Antibody substitutions against dynactin subunit 1

The target is dynactin subunit 1 from a bilaterian animal, possibly just one domain of the protein. Dynactin is a partner of the microtubule motor dynein.

Target sequence: MSLQLGSRVEVTGKNVLGTVAYLGNTSFAVGKWVGIILDEPKGKNNGLVNGKQYFECDENCGLFVKQNQLTLIDESGNRIDLSSLETSTPASKLVTPKAGSRLSR

The binder is an antibody Fv, numbered sequentially along each chain rather than by an antibody scheme.

Starting design: VH: QVQLVQSGSELKKPGASVKVSCKASGYTSTSFWMHWVRQAPGQGLEWMGWITFGSGKLTYADDFKGRFVFSLDTSVSTAYLQISSLKAEDTAVYYCARFIDPRFKKGYWGQGTLVTVSS VL: DIVMTQSPLSLPVTPGEPASISCKSSQSLDEEDDPGQYLAWYLQKPGQSPQLLIYWISYRASGVPDRFSGSGSGTDFTLKISRVEAEDVGVYYCKQRTDGVAFGQGTKLEIK

Computed backbone of the complex, before any changes:
Amino acid sequence: MSLQLGSRVEVTGKNVLGTVAYLGNTSFAVGKWVGIILDEPKGKNNGLVNGKQYFECDENCGLFVKQNQLTLIDESGNRIDLSSLETSTPASKLVTPKAGSRLSR
Amino acid sequence: QVQLVQSGSELKKPGASVKVSCKASGYTSTSFWMHWVRQAPGQGLEWMGWITFGSGKLTYADDFKGRFVFSLDTSVSTAYLQISSLKAEDTAVYYCARFIDPRFKKGYWGQGTLVTVSS
Amino acid sequence: DIVMTQSPLSLPVTPGEPASISCKSSQSLDEEDDPGQYLAWYLQKPGQSPQLLIYWISYRASGVPDRFSGSGSGTDFTLKISRVEAEDVGVYYCKQRTDGVAFGQGTKLEIK
């Protein structure tokens, strides 16, 4: 399972596709978040949240979710349901190591 | 298809004001981020700041705090750049831009508006 | 403020030859709370508006030929053109977007 910037995803229960535009911590809530630009205005923001610019999109096309709320659509069109994964998994374990991570072994 | 169409060139005297428009049209959006970028003759690109239609929030780059004012008219999907107390060094092409939309793998730039300030 | 420094500033190239443009940031773009995935490259052809070539360091914009590639991390980023064609002439800019926007000073690519 590989979630990365530019990944195509479907948000569980929303019947809408989107593109991953952010992976990591946020200032508004604990834990790792996935920022998504939706194909339709079914989100909650434009990428600016509480004064911090995480990404840019049209108003109501931005949405932050946990990875377990997503179905990944891979390059071959296969759907990979991420809803069974624990949200406590660091984003660095999804696709690529986080740059600048100072984690212990 | 998204297009950004700017108002025509302007010839102004020092001390005057100018208002550049940037009308967004196309596929779906009436609510968006808009960046302004300046390019003086023979020079590189210089970011001036952004404004959003959603919240109306904006920011100016440090060098553009003062005489430069961004505004919106959401009823016609148009962003504006107003420059007051024009100086000769304000002579430049001014662009509006939506830098990146990963959904379509595109960025969008207006055609540019040349503002010339000379006596 | 993050300063983006490009090299070279002038790049004469024989058609068919490779070209490489460096862009260095004054601060790392890979910080954990502000990932450096907002690095982009633009081409401004003579008399035209800038056009997006590469976004998120290495993703080609729609319609950009695969002879263009982007790479880098931290403070060091590179745009490569595997075989320069006459239509590639113009000024290339890198741009970062984290908490603010900064363009590099530009690299003028010319056919010699």

The site on the target spans strands and loops. It includes a largely nonpolar patch around Leu5, Gly6, Ala21 and Ile37, and a more polar loop region from Asn46 to Glu59. All structures and changes in binding described here come from a computational model's assessment of predicted interfaces, not from measurement.

Trial 1. Problem: Light-chain Asp33 in CDR-L1 grazes target Tyr22 and Asn25, while light-chain Trp56 in CDR-L2 packs against target Leu5, Gly6 and Ala21. How does p.Asp33Asn/p.Trp56Gln compare with the starting design? Solution: The pair is predicted to be harmful, and the starting design stays. The variant cannot be placed reliably, so its contacts are unknown. A flexible, polar glutamine probably covers the nonpolar patch less well than a broad indole ring, though the lost aspartate charge may also matter.

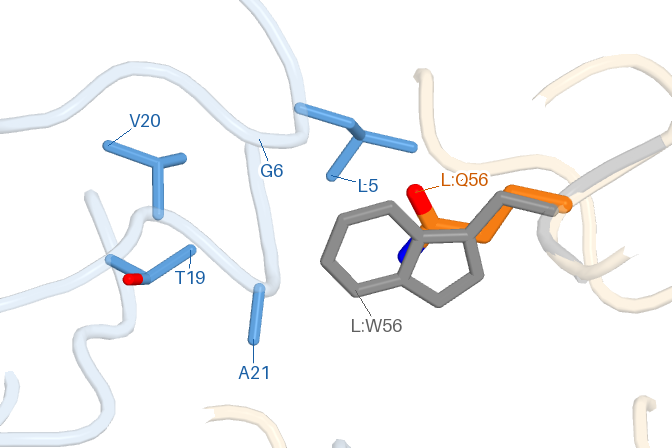
Light-chain p.Trp56Gln, laid onto the earlier pose near target Leu5, Gly6 and Ala21, with the old side chain gray, the new one orange and target residues blue. Each close-up shows one of several predicted models, with close polar atoms joined by dashes; a bond that most other predictions lack is treated as absent in the text.

Trial 2. Problem: Heavy-chain Trp33 in CDR-H1 hydrogen-bonds to the backbone of target Asn46 and packs on Asn46, Leu48, Gln53 and Glu56. Light-chain Arg97 in CDR-L3 lies against target Gln53 and Glu56, forming a hydrogen bond and a salt bridge respectively. What follows from heavy-chain p.Trp33His with light-chain p.Arg97Asn? Solution: These substitutions are expected to hurt badly and are discarded. No dependable pose emerges. Both new side chains are smaller and asparagine is uncharged, so either could weaken the hold on the polar loop.

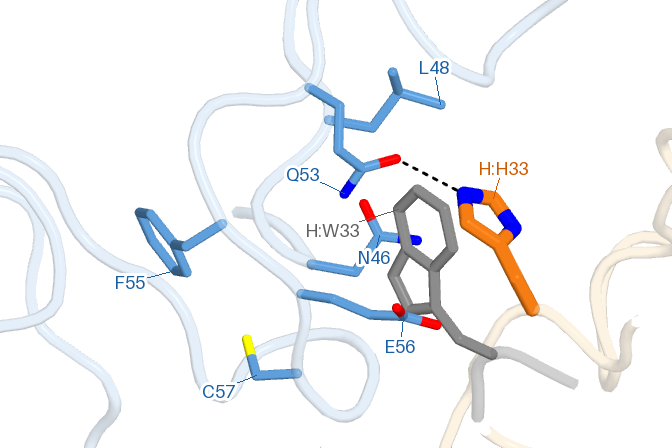
Heavy-chain p.Trp33His beside target Asn46, Leu48, Gln53 and Glu56.

Trial 3. Problem: Heavy-chain Ser31 in CDR-H1 rests on target Glu59, and light-chain Pro35 in CDR-L1 on target Tyr22. What is the effect of heavy-chain p.Ser31Ile with light-chain p.Pro35Ile? Solution: The change is predicted to be harmless but no real gain, so it is not kept. Heavy-chain Ile31 has no steady partner, and light-chain Ile35 packs on target Leu5. Light-chain Asp34 gains a hydrogen bond to the target's Asn25 backbone, while heavy-chain Trp33 loses its bond to the Asn46 backbone. The gains and losses may cancel.

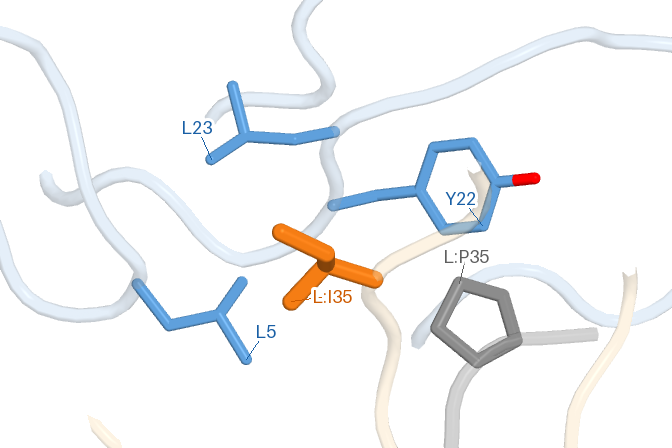
Light-chain p.Pro35Ile with target Leu5, Tyr22 and Leu23.

Trial 4. Problem: Heavy-chain Ser31 contacts target Glu59, and light-chain Arg97 bonds to target Gln53 and Glu56. How does heavy-chain p.Ser31Ile fare alongside light-chain p.Arg97Ile? Solution: This combination is predicted to be very harmful, leaves the binding mode uncertain and is dropped. Because p.Ser31Ile was tolerated in trial 3, suspicion falls on the loss of arginine. Isoleucine's side chain can supply neither the hydrogen bond nor the salt bridge.

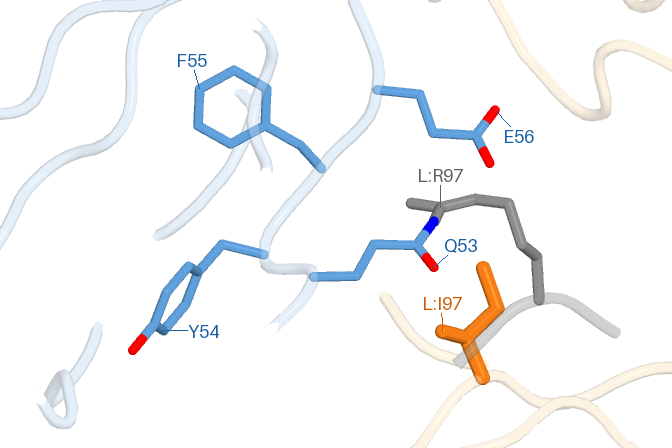
Light-chain p.Arg97Ile near target Gln53, Tyr54, Phe55 and Glu56.

Trial 5. Problem: Light-chain Gln37 in CDR-L1 only brushes target Leu5, whereas light-chain Arg97 engages target Gln53 and Glu56. What does p.Gln37Asn/p.Arg97His do? Solution: It is expected to hurt, and the starting design remains the best design so far. The model offers no trustworthy pose. Histidine is shorter than arginine and mostly neutral, which plausibly makes it a poorer partner for Glu56, although its effect is not isolated here.

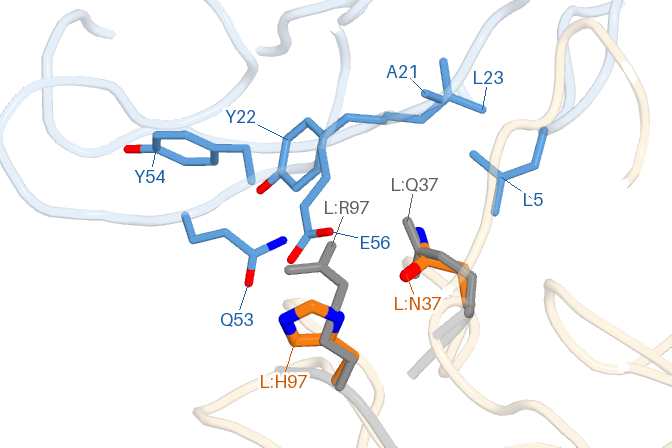
Light-chain p.Gln37Asn/p.Arg97His with target residues including Leu5, Gln53 and Glu56.

Trial 6. Problem: Heavy-chain Phe32 in CDR-H1 makes marginal contact with target Asp58, and heavy-chain Pro102 in CDR-H3 packs on target Ile37. What is the outcome of p.Phe32Arg/p.Pro102Arg? Solution: A large harmful effect is predicted, and neither substitution is retained. With the pose unresolved, the cause is open. Arginine at heavy-chain 102 may bring a bulky charge against a nonpolar surface, and removing the proline or phenylalanine could disturb the antibody's loops.

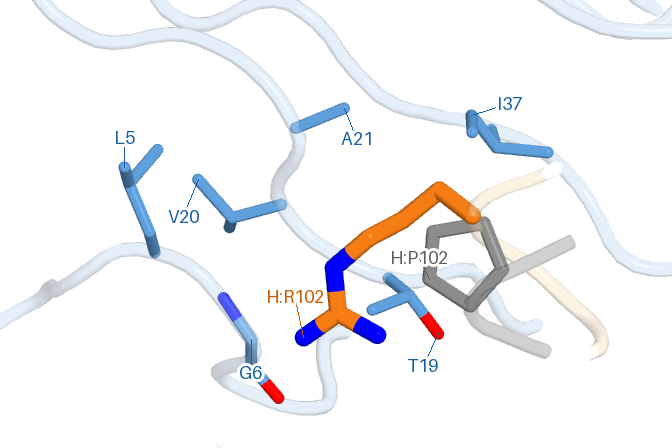
Heavy-chain p.Pro102Arg with target Val20, Ala21 and Ile37.

Trial 7. Problem: Light-chain Pro35 lies on target Tyr22, and light-chain Gln37 skims target Leu5. How does p.Pro35Glu/p.Gln37Asn compare with the best design so far? Solution: The pair is expected neither to help nor to hurt appreciably, and is not adopted. The pose shifts. Light-chain Glu35 packs on target Leu23 and forms a backbone-to-backbone hydrogen bond with it, using an amide hydrogen that proline lacks. Light-chain Asn37 still just reaches Leu5, and its tolerance here points toward p.Arg97His as the trouble in trial 5.

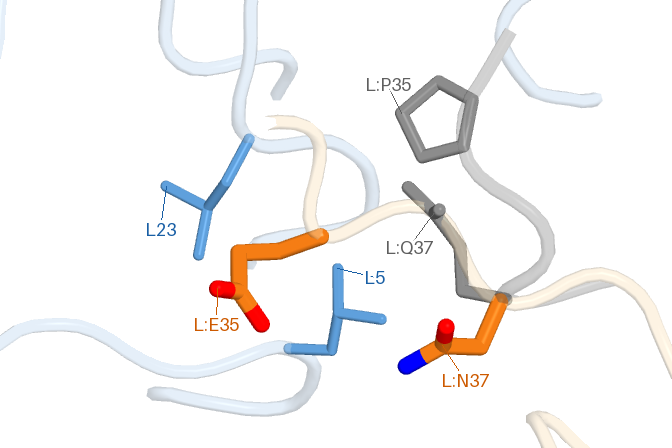
Light-chain p.Pro35Glu/p.Gln37Asn near target Leu5 and Leu23, with the old binder laid onto the new pose.

Trial 8. Problem: In CDR-H2, heavy-chain Thr52 lightly touches target Asn46, and heavy-chain Gly54 lightly touches target Glu59. What comes of p.Thr52Ser/p.Gly54Gln? Solution: The substitutions are predicted to be harmful and are set aside. No convincing pose is found, and such faint original contacts do not explain the result. One possibility is that the loop needs glycine's backbone freedom.

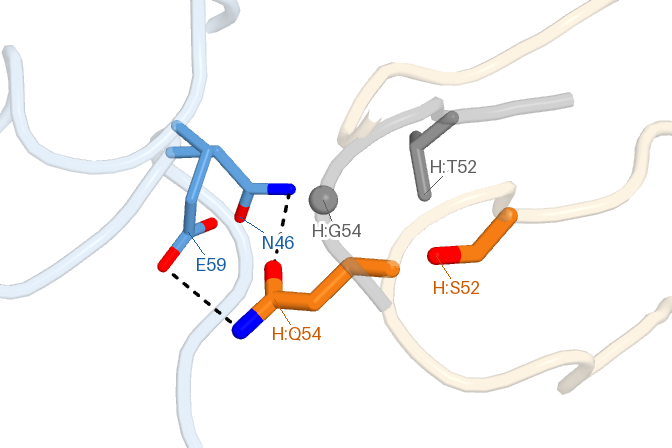
Heavy-chain p.Thr52Ser/p.Gly54Gln near target Asn46 and Glu59.

Trial 9. Problem: Light-chain Trp56 covers target Leu5, Gly6 and Ala21, and light-chain Thr98 in CDR-L3 grazes target Gln53. How does p.Trp56Leu/p.Thr98Leu fare? Solution: It is expected to hurt greatly, so the starting design stands. The variant's placement is uncertain. Leucine is nonpolar but lacks tryptophan's flat face, which suggests, together with trial 1, that the patch needs a broad side chain. Crowding by light-chain Leu98 could also contribute.

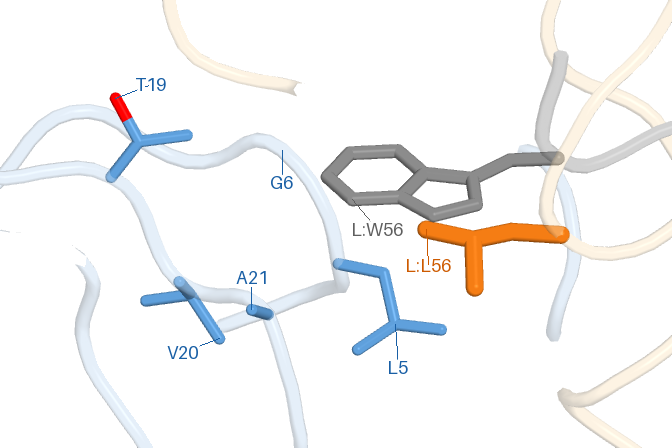
Light-chain p.Trp56Leu with target Leu5, Gly6 and Ala21.

Trial 10. Problem: Heavy-chain Trp33 bonds to the target's Asn46 backbone and packs among Asn46, Leu48, Gln53 and Glu56. Light-chain Gln37 sits at the edge of target Leu5. What results from heavy-chain p.Trp33Tyr with light-chain p.Gln37Tyr? Solution: The pair is predicted to be helpful, and this becomes the best design so far. Heavy-chain Tyr33 gives up Leu48 but keeps the other contacts and adds hydrogen bonds to target Asn46 and Gln53. Light-chain Tyr37 packs on target Leu5. Elsewhere, light-chain Tyr38 gains a bond to the target's Ala21 backbone and heavy-chain Arg103 packs on target Asp39, although heavy-chain Asp101 comes near the like-charged target Asp58. A ring tipped with a hydroxyl seems to suit the polar loop, but either tyrosine could account for the gain.

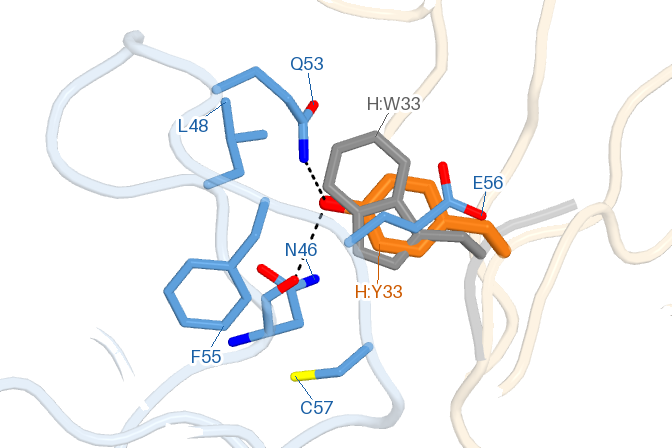
Heavy-chain p.Trp33Tyr among target Asn46, Leu48, Gln53 and Glu56.

Trial 11. Problem: In the updated design, light-chain Pro35 contacts target Tyr22, and light-chain Trp56 spreads over target Gly6, Thr19, Val20, Ala21 and Ile37. What does p.Pro35Asn/p.Trp56Ile do? Solution: It is predicted to be strongly harmful, and the trial 10 design is retained. The complex cannot be modelled with confidence. Other replacements of Pro35 were tolerated, so the likelier cause is that compact, branched isoleucine cannot cover the same strand surface as tryptophan.

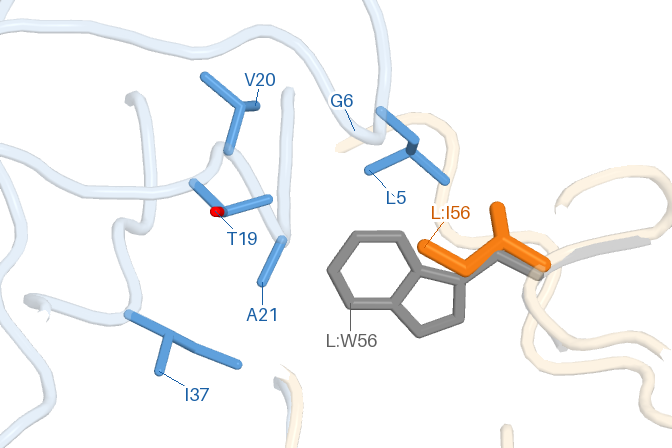
Light-chain p.Trp56Ile, laid onto the earlier pose, with target Gly6, Thr19, Val20, Ala21 and Ile37.

Trial 12. Problem: In CDR-L1, light-chain Asp34 has no lasting target contact. Light-chain Tyr38 hydrogen-bonds to the backbones of target Ala21 and Tyr54 and packs on Ala21 and Phe55. What is the effect of p.Asp34Trp/p.Tyr38Lys? Solution: The substitutions are expected to help, and both are carried forward. Light-chain Trp34 packs on target Leu5 and Leu23, while light-chain Lys38 has no steady partner. Light-chain Asp33 gains a salt bridge with target Lys32. The new nonpolar packing and charge pair may outweigh the lost tyrosine contacts, but the two substitutions cannot be judged separately.

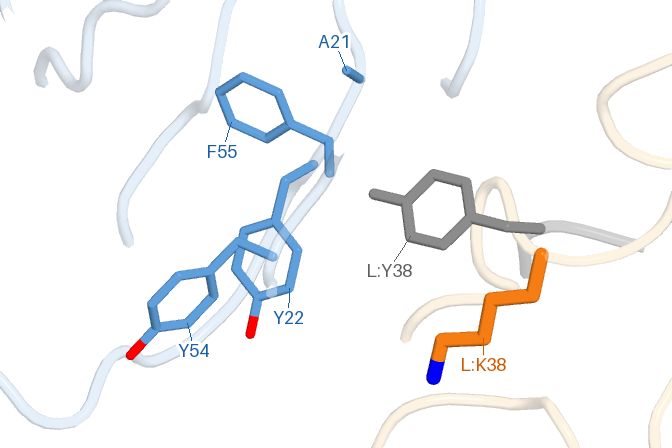
Light-chain p.Tyr38Lys near target Ala21, Tyr22, Tyr54 and Phe55.

Trial 13. Problem: Light-chain Pro35 now lacks a steady target contact, and light-chain Thr98 just reaches target Gln53. How does p.Pro35Glu/p.Thr98Gly compare with the best design so far? Solution: A helpful effect is predicted, and the pair is kept. Light-chain Glu35 only brushes target Leu5 and Tyr22, light-chain Gly98 grazes target Gln53, and the salt bridge from light-chain Asp33 to target Lys32 disappears. These contacts do not explain the gain. Greater loop flexibility is a possible reason, though p.Pro35Glu brought no clear benefit in the different setting of trial 7.

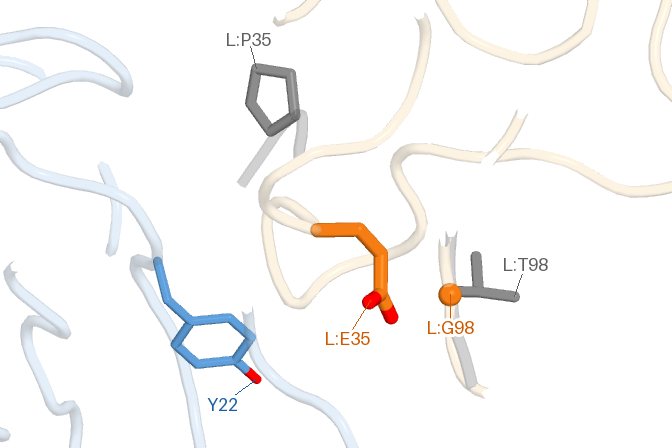
Light-chain p.Pro35Glu/p.Thr98Gly with target Tyr22, showing the old binder laid onto the new pose.

Trial 14. Problem: Heavy-chain Arg103 in CDR-H3 packs on target Asp39 and forms a salt bridge with Asp58. Light-chain Tyr59 in CDR-L2 bonds to the target's Leu5 backbone and packs on Leu5 and Gly6. What follows from heavy-chain p.Arg103Leu with light-chain p.Tyr59His? Solution: Together they are expected to hurt, so the trial 13 design stays. Heavy-chain Leu103 loses the salt bridge and scarcely meets Asp39. Light-chain His59 keeps the backbone bond and the Gly6 contact but no longer packs on Leu5. Removing a positive charge beside acidic residues is a likely cost, and the smaller ring may add to it.

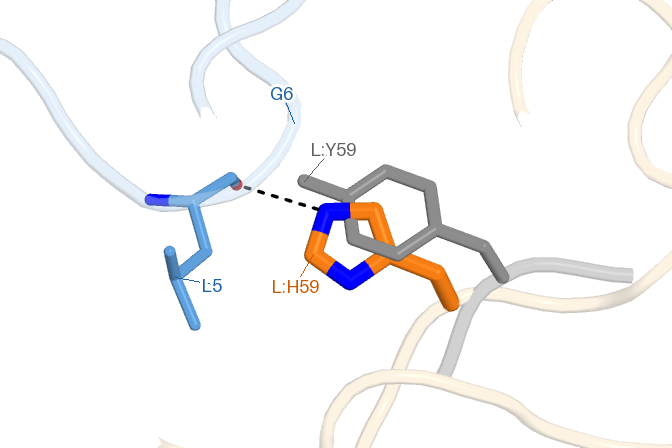
Light-chain p.Tyr59His beside target Leu5 and Gly6.

Trial 15. Problem: Heavy-chain Tyr33 hydrogen-bonds to target Asn46 and Gln53 and packs on these, Glu56 and Cys57. Light-chain Arg97 bonds to target Gln53 and pairs with Glu56. How does heavy-chain p.Tyr33Leu with light-chain p.Arg97Glu fare? Solution: The combination is predicted to be severely harmful, yields no reliable pose and is not kept. Leucine lacks both the ring and the hydroxyl, and glutamate would probably repel target Glu56. Either change could be responsible.

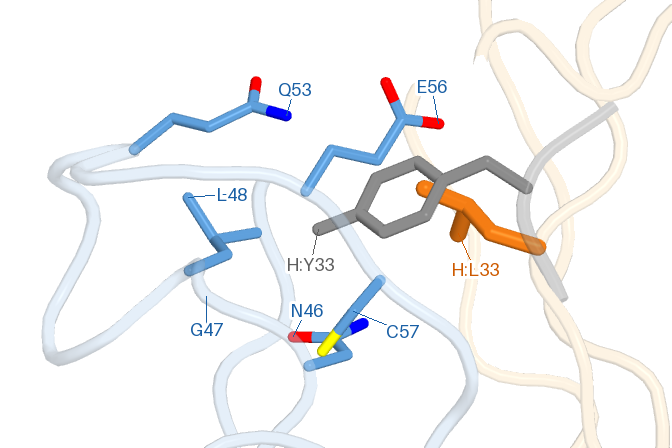
Heavy-chain p.Tyr33Leu with target Asn46, Gln53, Glu56 and Cys57.

The best design overall is that of trial 13, with heavy-chain p.Trp33Tyr and light-chain p.Asp34Trp/p.Pro35Glu/p.Gln37Tyr/p.Tyr38Lys/p.Thr98Gly. It is predicted to bind far better than the starting design, and its interface is modelled with confidence.

Final design: VH: QVQLVQSGSELKKPGASVKVSCKASGYTSTSFYMHWVRQAPGQGLEWMGWITFGSGKLTYADDFKGRFVFSLDTSVSTAYLQISSLKAEDTAVYYCARFIDPRFKKGYWGQGTLVTVSS VL: DIVMTQSPLSLPVTPGEPASISCKSSQSLDEEDWEGYKLAWYLQKPGQSPQLLIYWISYRASGVPDRFSGSGSGTDFTLKISRVEAEDVGVYYCKQRGDGVAFGQGTKLEIK

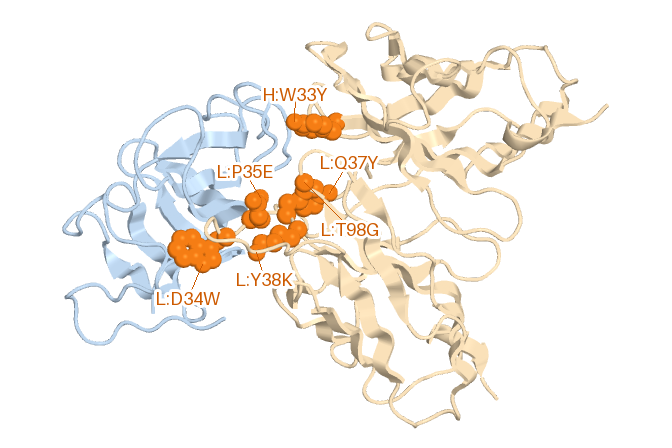
The whole final complex, with the target pale blue, the binder pale orange and side chains that differ from the start as orange spheres.

For the target's polar loop, the predictions favor a large aromatic hydrogen-bond donor at heavy-chain 33, with tyrosine reaching target Asn46 and Gln53. They also favor arginines facing its acidic residues: light-chain Arg97 at target Glu56, and heavy-chain Arg103 at target Asp58. Heavy-chain His35 and Arg98, never varied, also bond to Glu56 and Asp58 respectively. On the nonpolar patch, the predictions favor broad rings, with light-chain Trp56 across target Gly6, Thr19, Val20, Ala21 and Ile37, and light-chain Tyr59 at target Leu5. Heavy-chain Pro102 adds packing on Ile37. CDR-L1 appears to have the most room for change.

Since substitutions came in pairs, these preferences are inferences. The predictions weigh against smaller side chains at light-chain 56, neutral or acidic replacements for the arginines facing Glu56 and Asp58, and, less certainly, a bulky charge against target Ile37.